## The starting design

The target is a bacterial protein containing a HicB-like antitoxin domain, and the binder is a helical miniprotein of 89 residues. All structures and effects on binding here are computed, not measured, and may be mistaken.

Target: MKYPIAIEPGNDTTAWGVVAPDLPGCFSAADNGIDEAIENAKEAIALWIEEAIANGEIIPKPSSITDLQMTGEYDGWIWAIAEVDPALIDDTTERVNITLPRRILALLDQRAKSAGESRSGYIAQMTLTH

Starting binder: SEEEVLKNLVAAFIYFAVQLLREKGELGQAEKAMEMLNEYMKNKESKTLEDLKKTVDKVKRILRKYGIEDKDLFELMDRVEEKIEEAMQ

Predicted starting complex, target first:
Amino acid sequence: MKYPIAIEPGNDTTAWGVVAPDLPGCFSAADNGIDEAIENAKEAIALWIEEAIANGEIIPKPSSITDLQMTGEYDGWIWAIAEVDPALIDDTTERVNITLPRRILALLDQRAKSAGESRSGYIAQMTLTH
Amino acid sequence: SEEEVLKNLVAAFIYFAVQLLREKGELGQAEKAMEMLNEYMKNKESKTLEDLKKTVDKVKRILRKYGIEDKDLFELMDRVEEKIEEAMQ
């Protein structure tokens, strides 16, 4: 997914600031120029999305830069696109085959049962919490 | 690294405070918060975990002083402070 970002330009004495307008509260900063600002914004967007999913919130779809520019809010700022892995928001299930040592599989199933989860549910829960 | 992510999150919290103060019309305080961000970024690599915790505490105090209460933001800042405290142990 590609989110527009608005970059408040920095210099030798002033940090670069970044806003993702479609993602309320998604901010980041950089010291070493626009490339770092874009990379830090990608990290901030990924973290914002992870938090929104954990809270059961709907992930806003990206706006076009032209629509955001029409608001006039970021006049004089630099616009860029931050690409984020769409797998972060894809809850579709996929069937996979895995091979585990018999002892490990038995332990996995014991822990899943103790948690009131299926095998796949427990694996998903573990991934989300670690 | 986890420490580098924490340093970037703290920078983001300072800039978030700058934007919220601008929205409130507290332009003088927004400028001071921007100066805080500039100093933080120039010295980011040398910041200790204790420095990060003190910075988050300062951001919280600034936001509260100016009546800025965003439940999701304060919960996120609390979570980051917990991560910082865990890393300090």

Binder helix 1 lies against the target's strands, with Tyr15, Phe16 and Gln19 gathered around target Phe27, while Tyr15 and Arg22 engage target Glu8. Helix 2 covers target Ala15, Ala29 and the adjoining loops. On helix 4, Arg79 pairs with target Glu51, and Asp72 sits near the like-charged target Glu57.

Each design applies swaps to the parent, the best binder so far.

## Design 1: A12G, M41L

Ala12 on helix 1 grazes target Phe27 and Ser28, and Met41 on helix 2 rests on target Ala15, Ala29, Ala30 and Asp31. The swaps are predicted to improve binding, and this design becomes the parent.

Leu41 keeps only target Ala30 and Asp31, while binder Val5 gains contact with target Glu43 and binder Asn8 hydrogen-bonds to target Asn40. Glycine may let helix 1 settle closer, though either swap could be responsible.

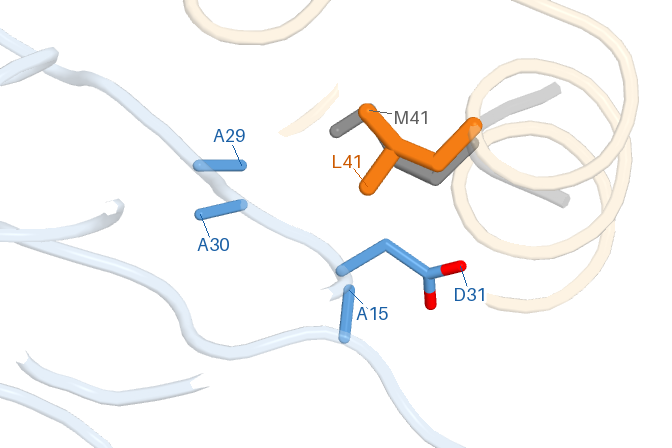
M41L beside target Ala15, Ala29, Ala30 and Asp31, with the old side chain gray, the new one orange and target residues blue. Here and below, any dashes link polar atoms that lie close in one sampled model; the text counts only contacts that most of the models share.

## Design 2: F16V, R22K

On helix 1, Phe16 lies against target Gly25 and Phe27, and Arg22 forms a salt bridge with target Glu8. This pair is predicted to impair binding severely.

Val16 touches only target Phe27, and Lys22 hardly reaches target Glu8. Lysine keeps the charge but may lack the reach for that bridge, and valine is also a poor helix former.

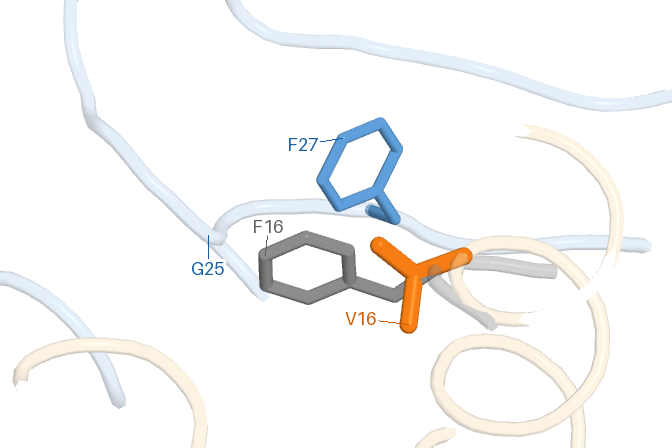
F16V with target Gly25 and Phe27.

## Design 3: N8D, L9G

Binder Asn8 hydrogen-bonds to Asn40 and Glu43 on the target's helix, and binder Leu9 meets target Ala44 and Leu47. The change is predicted to be harmful.

Asp8 puts a negative charge beside target Glu43, and Gly9 makes no lasting contact. Repulsion and lost hydrophobic packing probably both contribute.

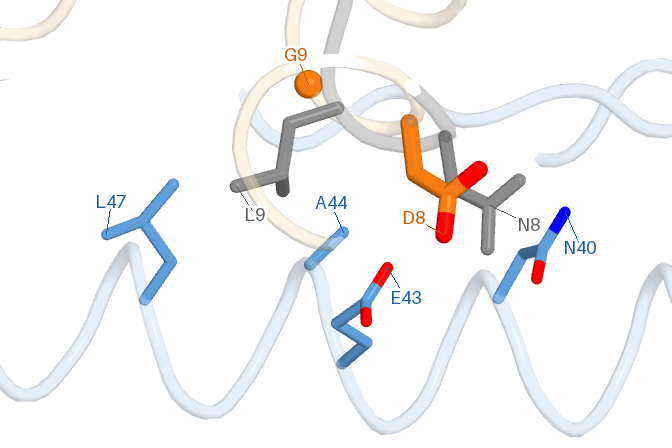
N8D and L9G with target Asn40, Glu43, Ala44 and Leu47.

## Design 4: Y15Q, L76F

Tyr15 hydrogen-bonds to target Glu8 and covers target Gly17, Val18 and Phe27. Leu76 on helix 4 nestles against target Leu47, Trp48 and Glu51. Together the swaps are predicted to be very harmful.

The binder shifts. Gln15 keeps the hydrogen bond but loses target Val18 and Phe27, and Phe76 sits on target Gly25 and Trp48. The tyrosine ring may matter beyond its hydroxyl, though the bulkier Phe76 could also drive the shift.

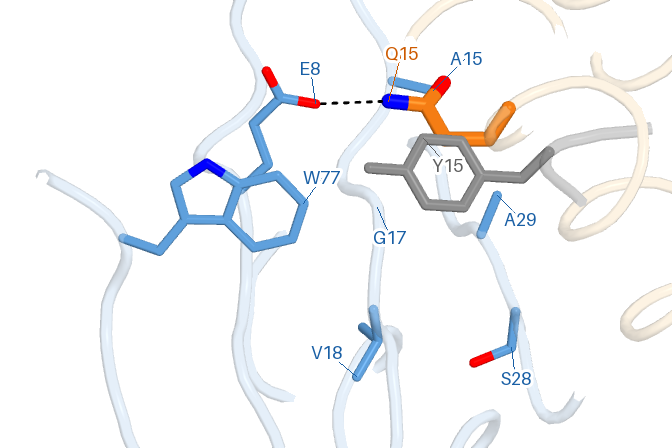
Y15Q among target Glu8, Gly17, Val18 and neighboring residues.

## Design 5: L37G, R79A

Leu37 on helix 2 covers target Ala15 and Ala29, while Arg79 on helix 4 bridges to target Glu50 and Glu51. Trimming both is predicted to impair binding greatly.

No reliable placement of the binder emerges. The likely cost is the removal of a hydrophobic contact and charge pairing on separate helices at once.

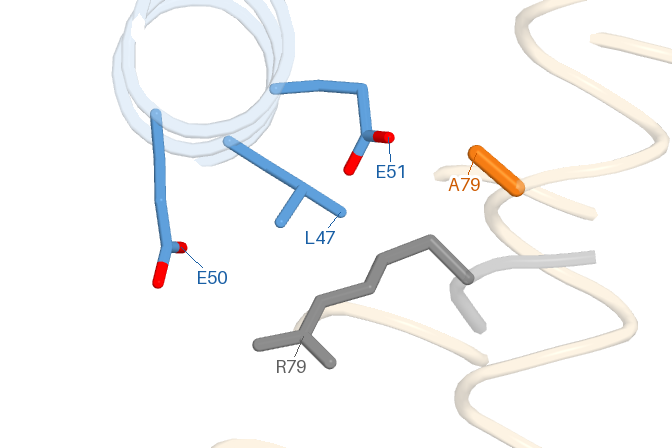
R79A with target Leu47, Glu50 and Glu51.

## Design 6: L76E, R79V

Both swaps fall on helix 4, where Leu76 contacts target Leu47, Trp48 and Glu51, and Arg79 pairs with target Glu50 and Glu51. They are predicted to be strongly harmful.

Glu76 only skims target Pro24, Gly25 and Trp48, and Val79 touches target Glu51 with no salt bridge. A carboxylate probably suits this hydrophobic patch and its acidic rim poorly, especially with the arginine gone.

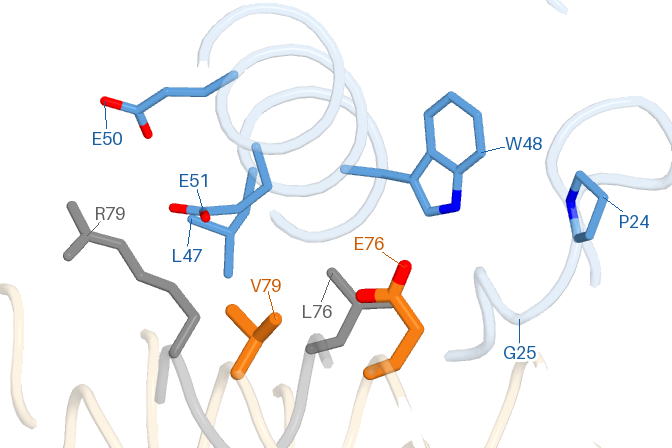
L76E and R79V with target Pro24, Gly25, Leu47, Trp48, Glu50 and Glu51.

## Design 7: Y15L, F16L

These neighboring binder aromatics share target Phe27. Tyr15 also reaches target Glu8, Gly17 and Val18, and Phe16 reaches target Gly25. Two leucines here are predicted to impair binding sharply.

The binder adopts a different pose, with Leu15 on target Ile34, Ile38 and Ala80, and Leu16 on target Ile65 and Ala80. Losing tyrosine's flat ring and hydrogen bond may remove what holds helix 1 in register.

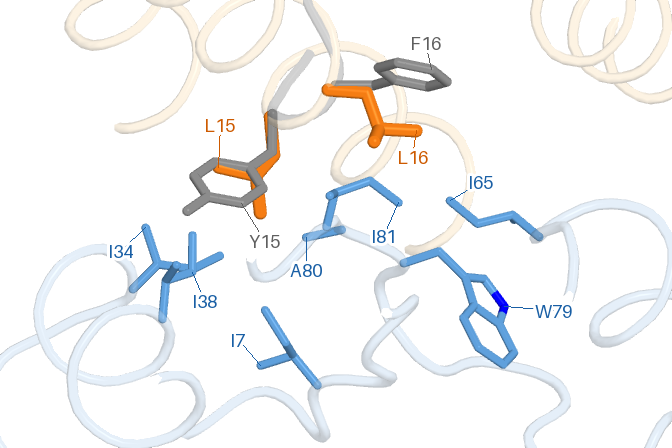
Y15L and F16L near target Ile34, Ile38, Ile65 and Ala80, with the old binder laid onto the new pose.

## Design 8: G12V, L76Y

Gly12 lightly brushes target Phe27, Ser28 and Ala29, and Leu76 sits against target Leu47, Trp48 and Glu51. Enlarging both is predicted to be very harmful.

The modelled complex is too uncertain to show contacts. Crowding at either position is a plausible cause.

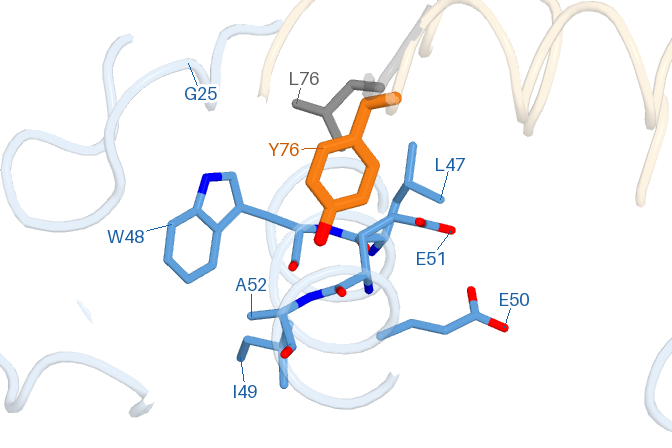
L76Y near target Gly25, Leu47, Trp48 and Glu51, with the variant laid onto the parent's pose.

## Design 9: N8T, D72V

Asn8 hydrogen-bonds to target Asn40 and Glu43, while Asp72 on helix 4 just grazes target Pro24. The swaps are predicted to be harmless but bring no gain, so the parent stays.

Thr8 rests on target Asn40 without either hydrogen bond, and Val72 remains peripheral. The Asn8 bonds therefore seem dispensable, unless the two swaps offset each other.

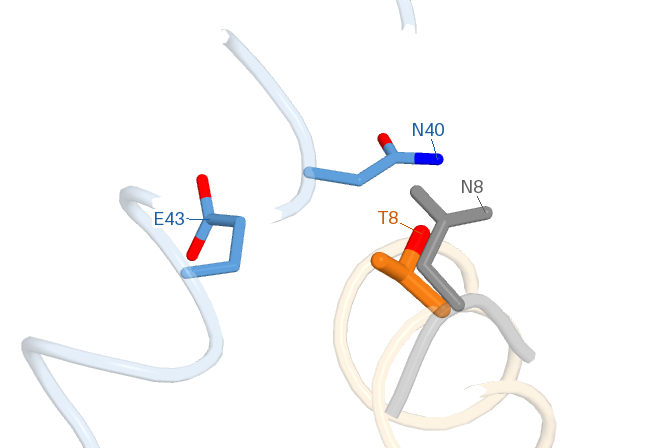
N8T with target Asn40 and Glu43.

## Design 10: E2D, L37E

Glu2 at the start of helix 1 has no persistent partner, and Leu37 lies over target Ala15 and Ala29. This combination is predicted to impair binding severely.

The binder finds no dependable pose. L37E is the likelier cause, since it would press a charge against two methyl groups.

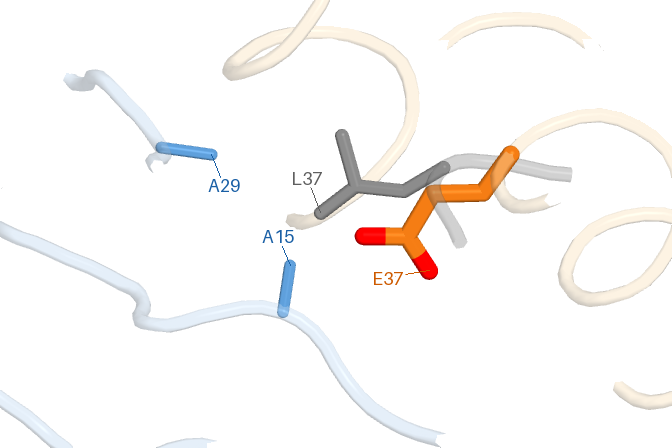
L37E with target Ala15 and Ala29.

## Design 11: R22N, L76H

Arg22 pairs with target Glu8, and Leu76 leans on target Leu47, Trp48 and Glu51. Replacing them is predicted to be highly harmful.

Asn22 loses touch with the target, and His76 lies on target Gly25 and Trp48. The pose shifts, taking binder Tyr15 off target Val18 and Phe27. Both the missing bridge and the more polar residue at 76 may loosen the fit.

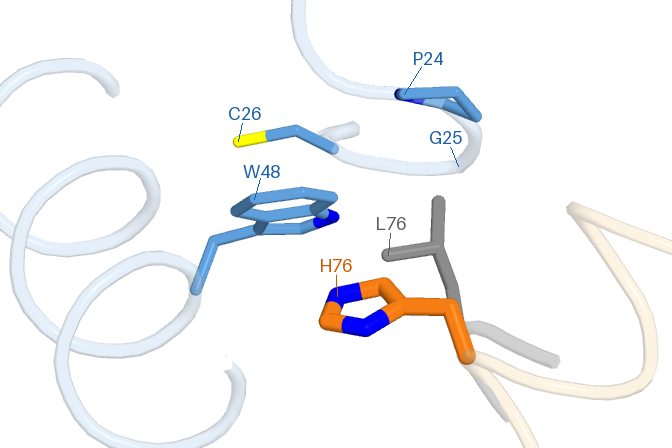
L76H with target Pro24, Gly25, Cys26 and Trp48, the old binder laid onto the new pose.

## Design 12: N38Q, L76V

Asn38 on helix 2 hydrogen-bonds to the backbone of target Thr13 and Ala15 and touches target Thr14. Leu76 contacts target Leu47, Trp48 and Glu51. The swaps are predicted to impair binding greatly.

Gln38 bonds to the backbone of target Asp12 instead, Val76 scarcely meets the target, and binder Arg79 loses its bridge to target Glu50. Each swap preserves chemical character, which suggests that length matters at one or both sites.

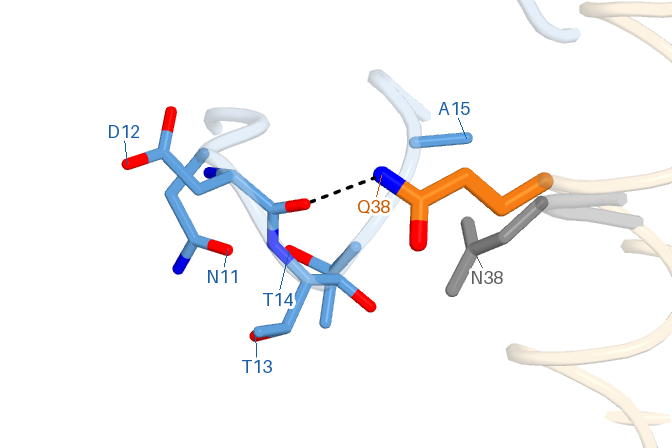
N38Q beside the target loop from Asn11 to Ala15.

## Design 13: F16D, E75R

Phe16 covers target Gly25 and Phe27, and Glu75 on helix 4 sits close to another acid, target Glu57. The pair is predicted to be helpful, and this design becomes the parent.

Arg75 forms a salt bridge with target Glu57, Asp16 still touches target Phe27, and binder Asp72 settles onto target Pro24. Turning repulsion into attraction probably explains the gain, although neither swap is tested alone.

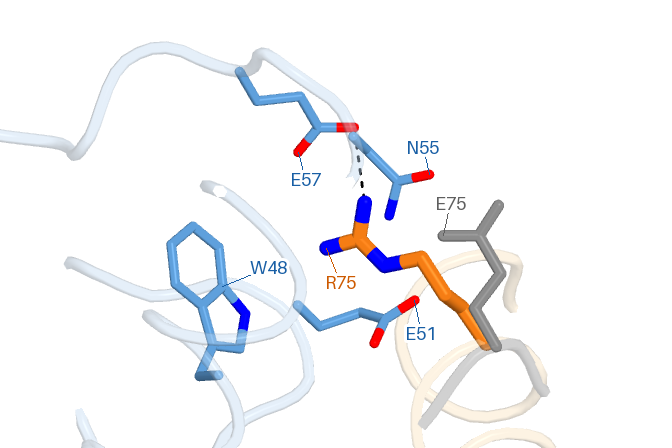
E75R with target Trp48, Glu51, Asn55 and Glu57.

## Design 14: Q19R, L41Y

Gln19 on helix 1 touches target Phe27, and Leu41 touches target Ala30 and Asp31. These swaps are predicted to impair binding.

Arg19 adds target Trp77. Tyr41 adds target Ala15 and Ala29 and hydrogen-bonds to the target backbone, while binder Lys44 loses its bridge to target Glu36. That loss may count, but the contacts do not readily explain the result.

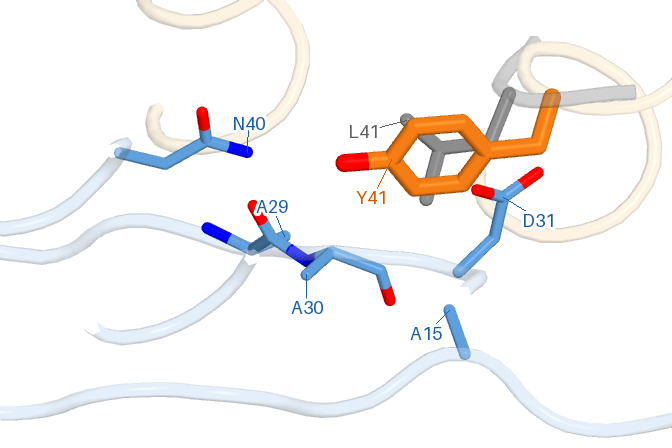
L41Y with target Ala15, Ala29, Ala30, Asp31 and Asn40.

## Design 15: D16L, M34L

Asp16 meets target Phe27, and Met34 on helix 2 meets target Ala15. Predicted binding is essentially unchanged, and the parent is kept.

Leu16 spans target Gly25 and Phe27, and Leu34 moves to target Thr14. Extra hydrophobic contact at binder position 16 appears to add little.

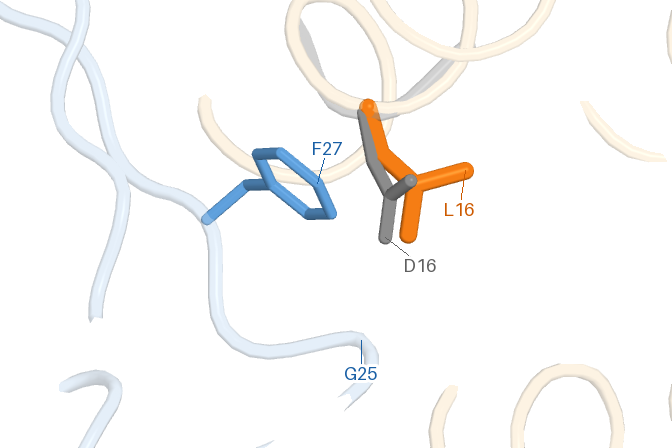
D16L with target Gly25 and Phe27.

## Design 16: V5K, G12M

On helix 1, Val5 rests on target Glu43, and Gly12 skims target Phe27, Ser28 and Ala29. The change is predicted to be very harmful.

Met12 presses on target Phe27 and Ser28, while Lys5 hardly reaches target Glu43. Binder Asn8 loses its bond to that glutamate, and binder Leu9 leaves target Ala44. Methionine may be wedging the helix away.

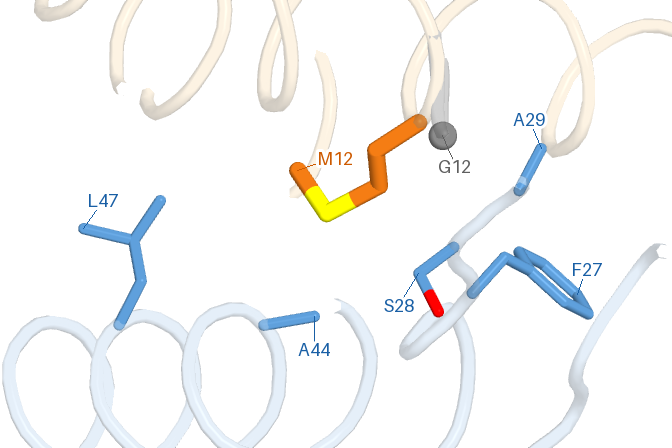
G12M with target Phe27, Ser28, Ala29, Ala44 and Leu47.

## Design 17: D16M, R75Y

Asp16 contacts target Phe27, and Arg75 bridges to target Glu57. Swapping both is predicted to be harmless, with no advantage over the parent, which stays.

Met16 keeps target Phe27. Tyr75 hydrogen-bonds to target Glu51 and lies against it and target Asn55, perhaps making up for the lost bridge.

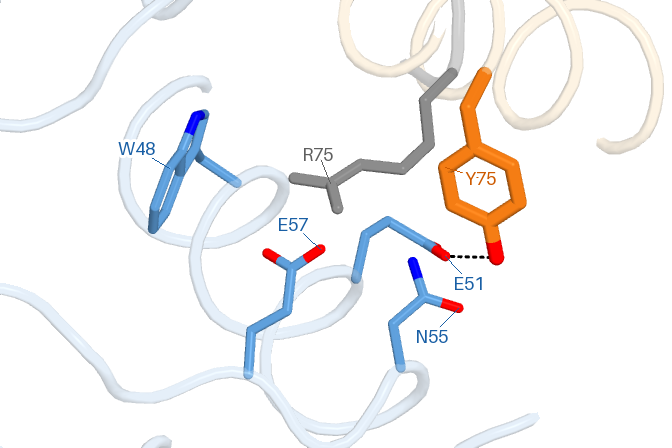
R75Y with target Trp48, Glu51, Asn55 and Glu57.

## Design 18: G12V, R79Y

Gly12 faces the target strand from Phe27 to Ala29, and Arg79 pairs with target Glu50 and Glu51. The two swaps are predicted to impair binding severely.

No trustworthy pose results. Valine may crowd the strand, and tyrosine cannot supply arginine's charge, but their shares cannot be separated.

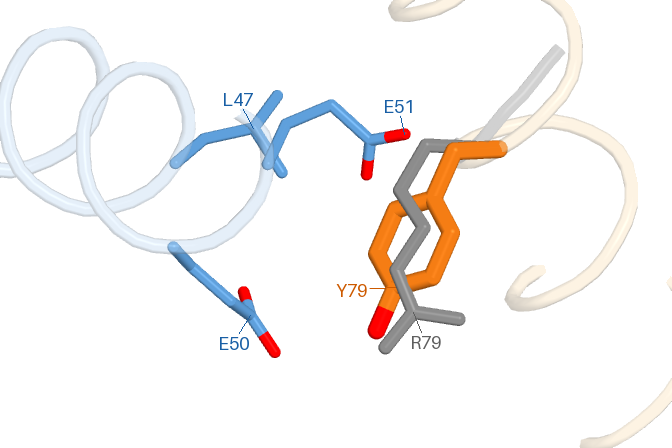
R79Y near target Leu47, Glu50 and Glu51, with the variant laid onto the parent's pose.

## Design 19: N38I, K83D

Asn38 bonds to the backbone of target Thr13 and Ala15, and Lys83 on helix 4 forms a salt bridge with target Glu50. This pair is predicted to be strongly harmful.

The binder's position is left uncertain. Isoleucine's side chain cannot hydrogen-bond to the loop, and Asp83 would probably repel target Glu50.

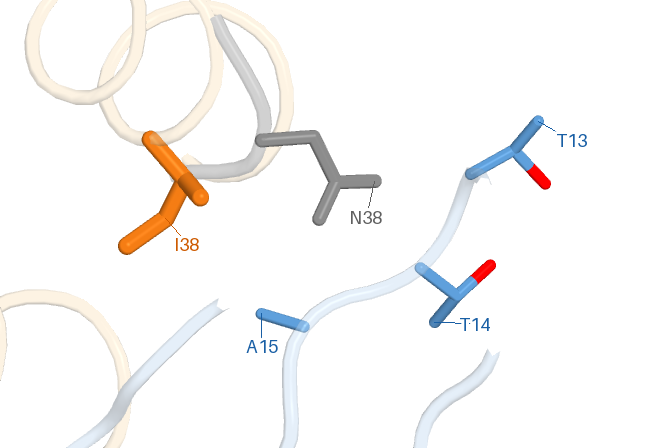
N38I near target Thr13, Thr14 and Ala15, with the variant laid onto the parent's pose.

## The best design

Design 13 is the best overall, carrying A12G, F16D, M41L and E75R. It is predicted to bind far better than the start, and its interface is modelled with confidence.

Final binder: SEEEVLKNLVAGFIYDAVQLLREKGELGQAEKAMEMLNEYLKNKESKTLEDLKKTVDKVKRILRKYGIEDKDLFRLMDRVEEKIEEAMQ

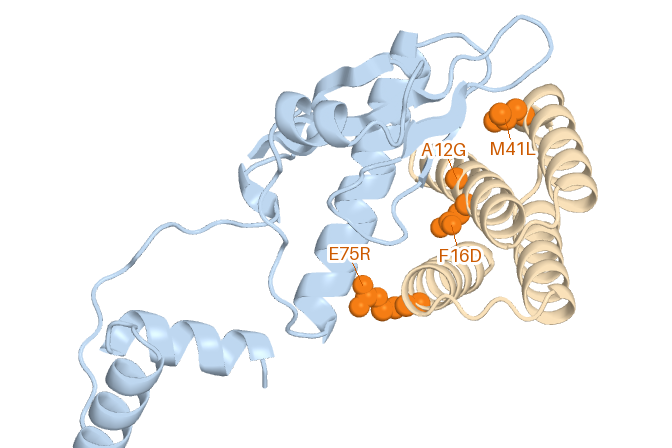
The final complex, with the target pale blue, the binder pale orange and side chains that differ from the start as orange spheres.

## What this target wants

The swaps come in pairs, so preferences at single positions are inferences. On binder helix 1, the predictions favor Tyr15 across the target's strands, Arg22 reaching target Glu8, Leu9 against the target's helix and a tiny residue at 12. Position 16 is permissive, with aspartate, leucine and methionine faring alike.

On helix 2, they favor hydrophobic Leu37 over target Ala15 and Ala29, Asn38 bonding to the loop backbone, and leucine at 41. On helix 4, they favor Leu76 against target Leu47 and Trp48, since every design that replaces it fares far worse. Around it, binder Arg75, Arg79 and Lys83 complement the acidic patch of target Glu50, Glu51 and Glu57, though tyrosine also serves at 75.

The predictions argue against bulk at binder position 12, acids at 8, 37, 75, 76 or 83, and assuming that a similar side chain will do at 22, 38 or 76.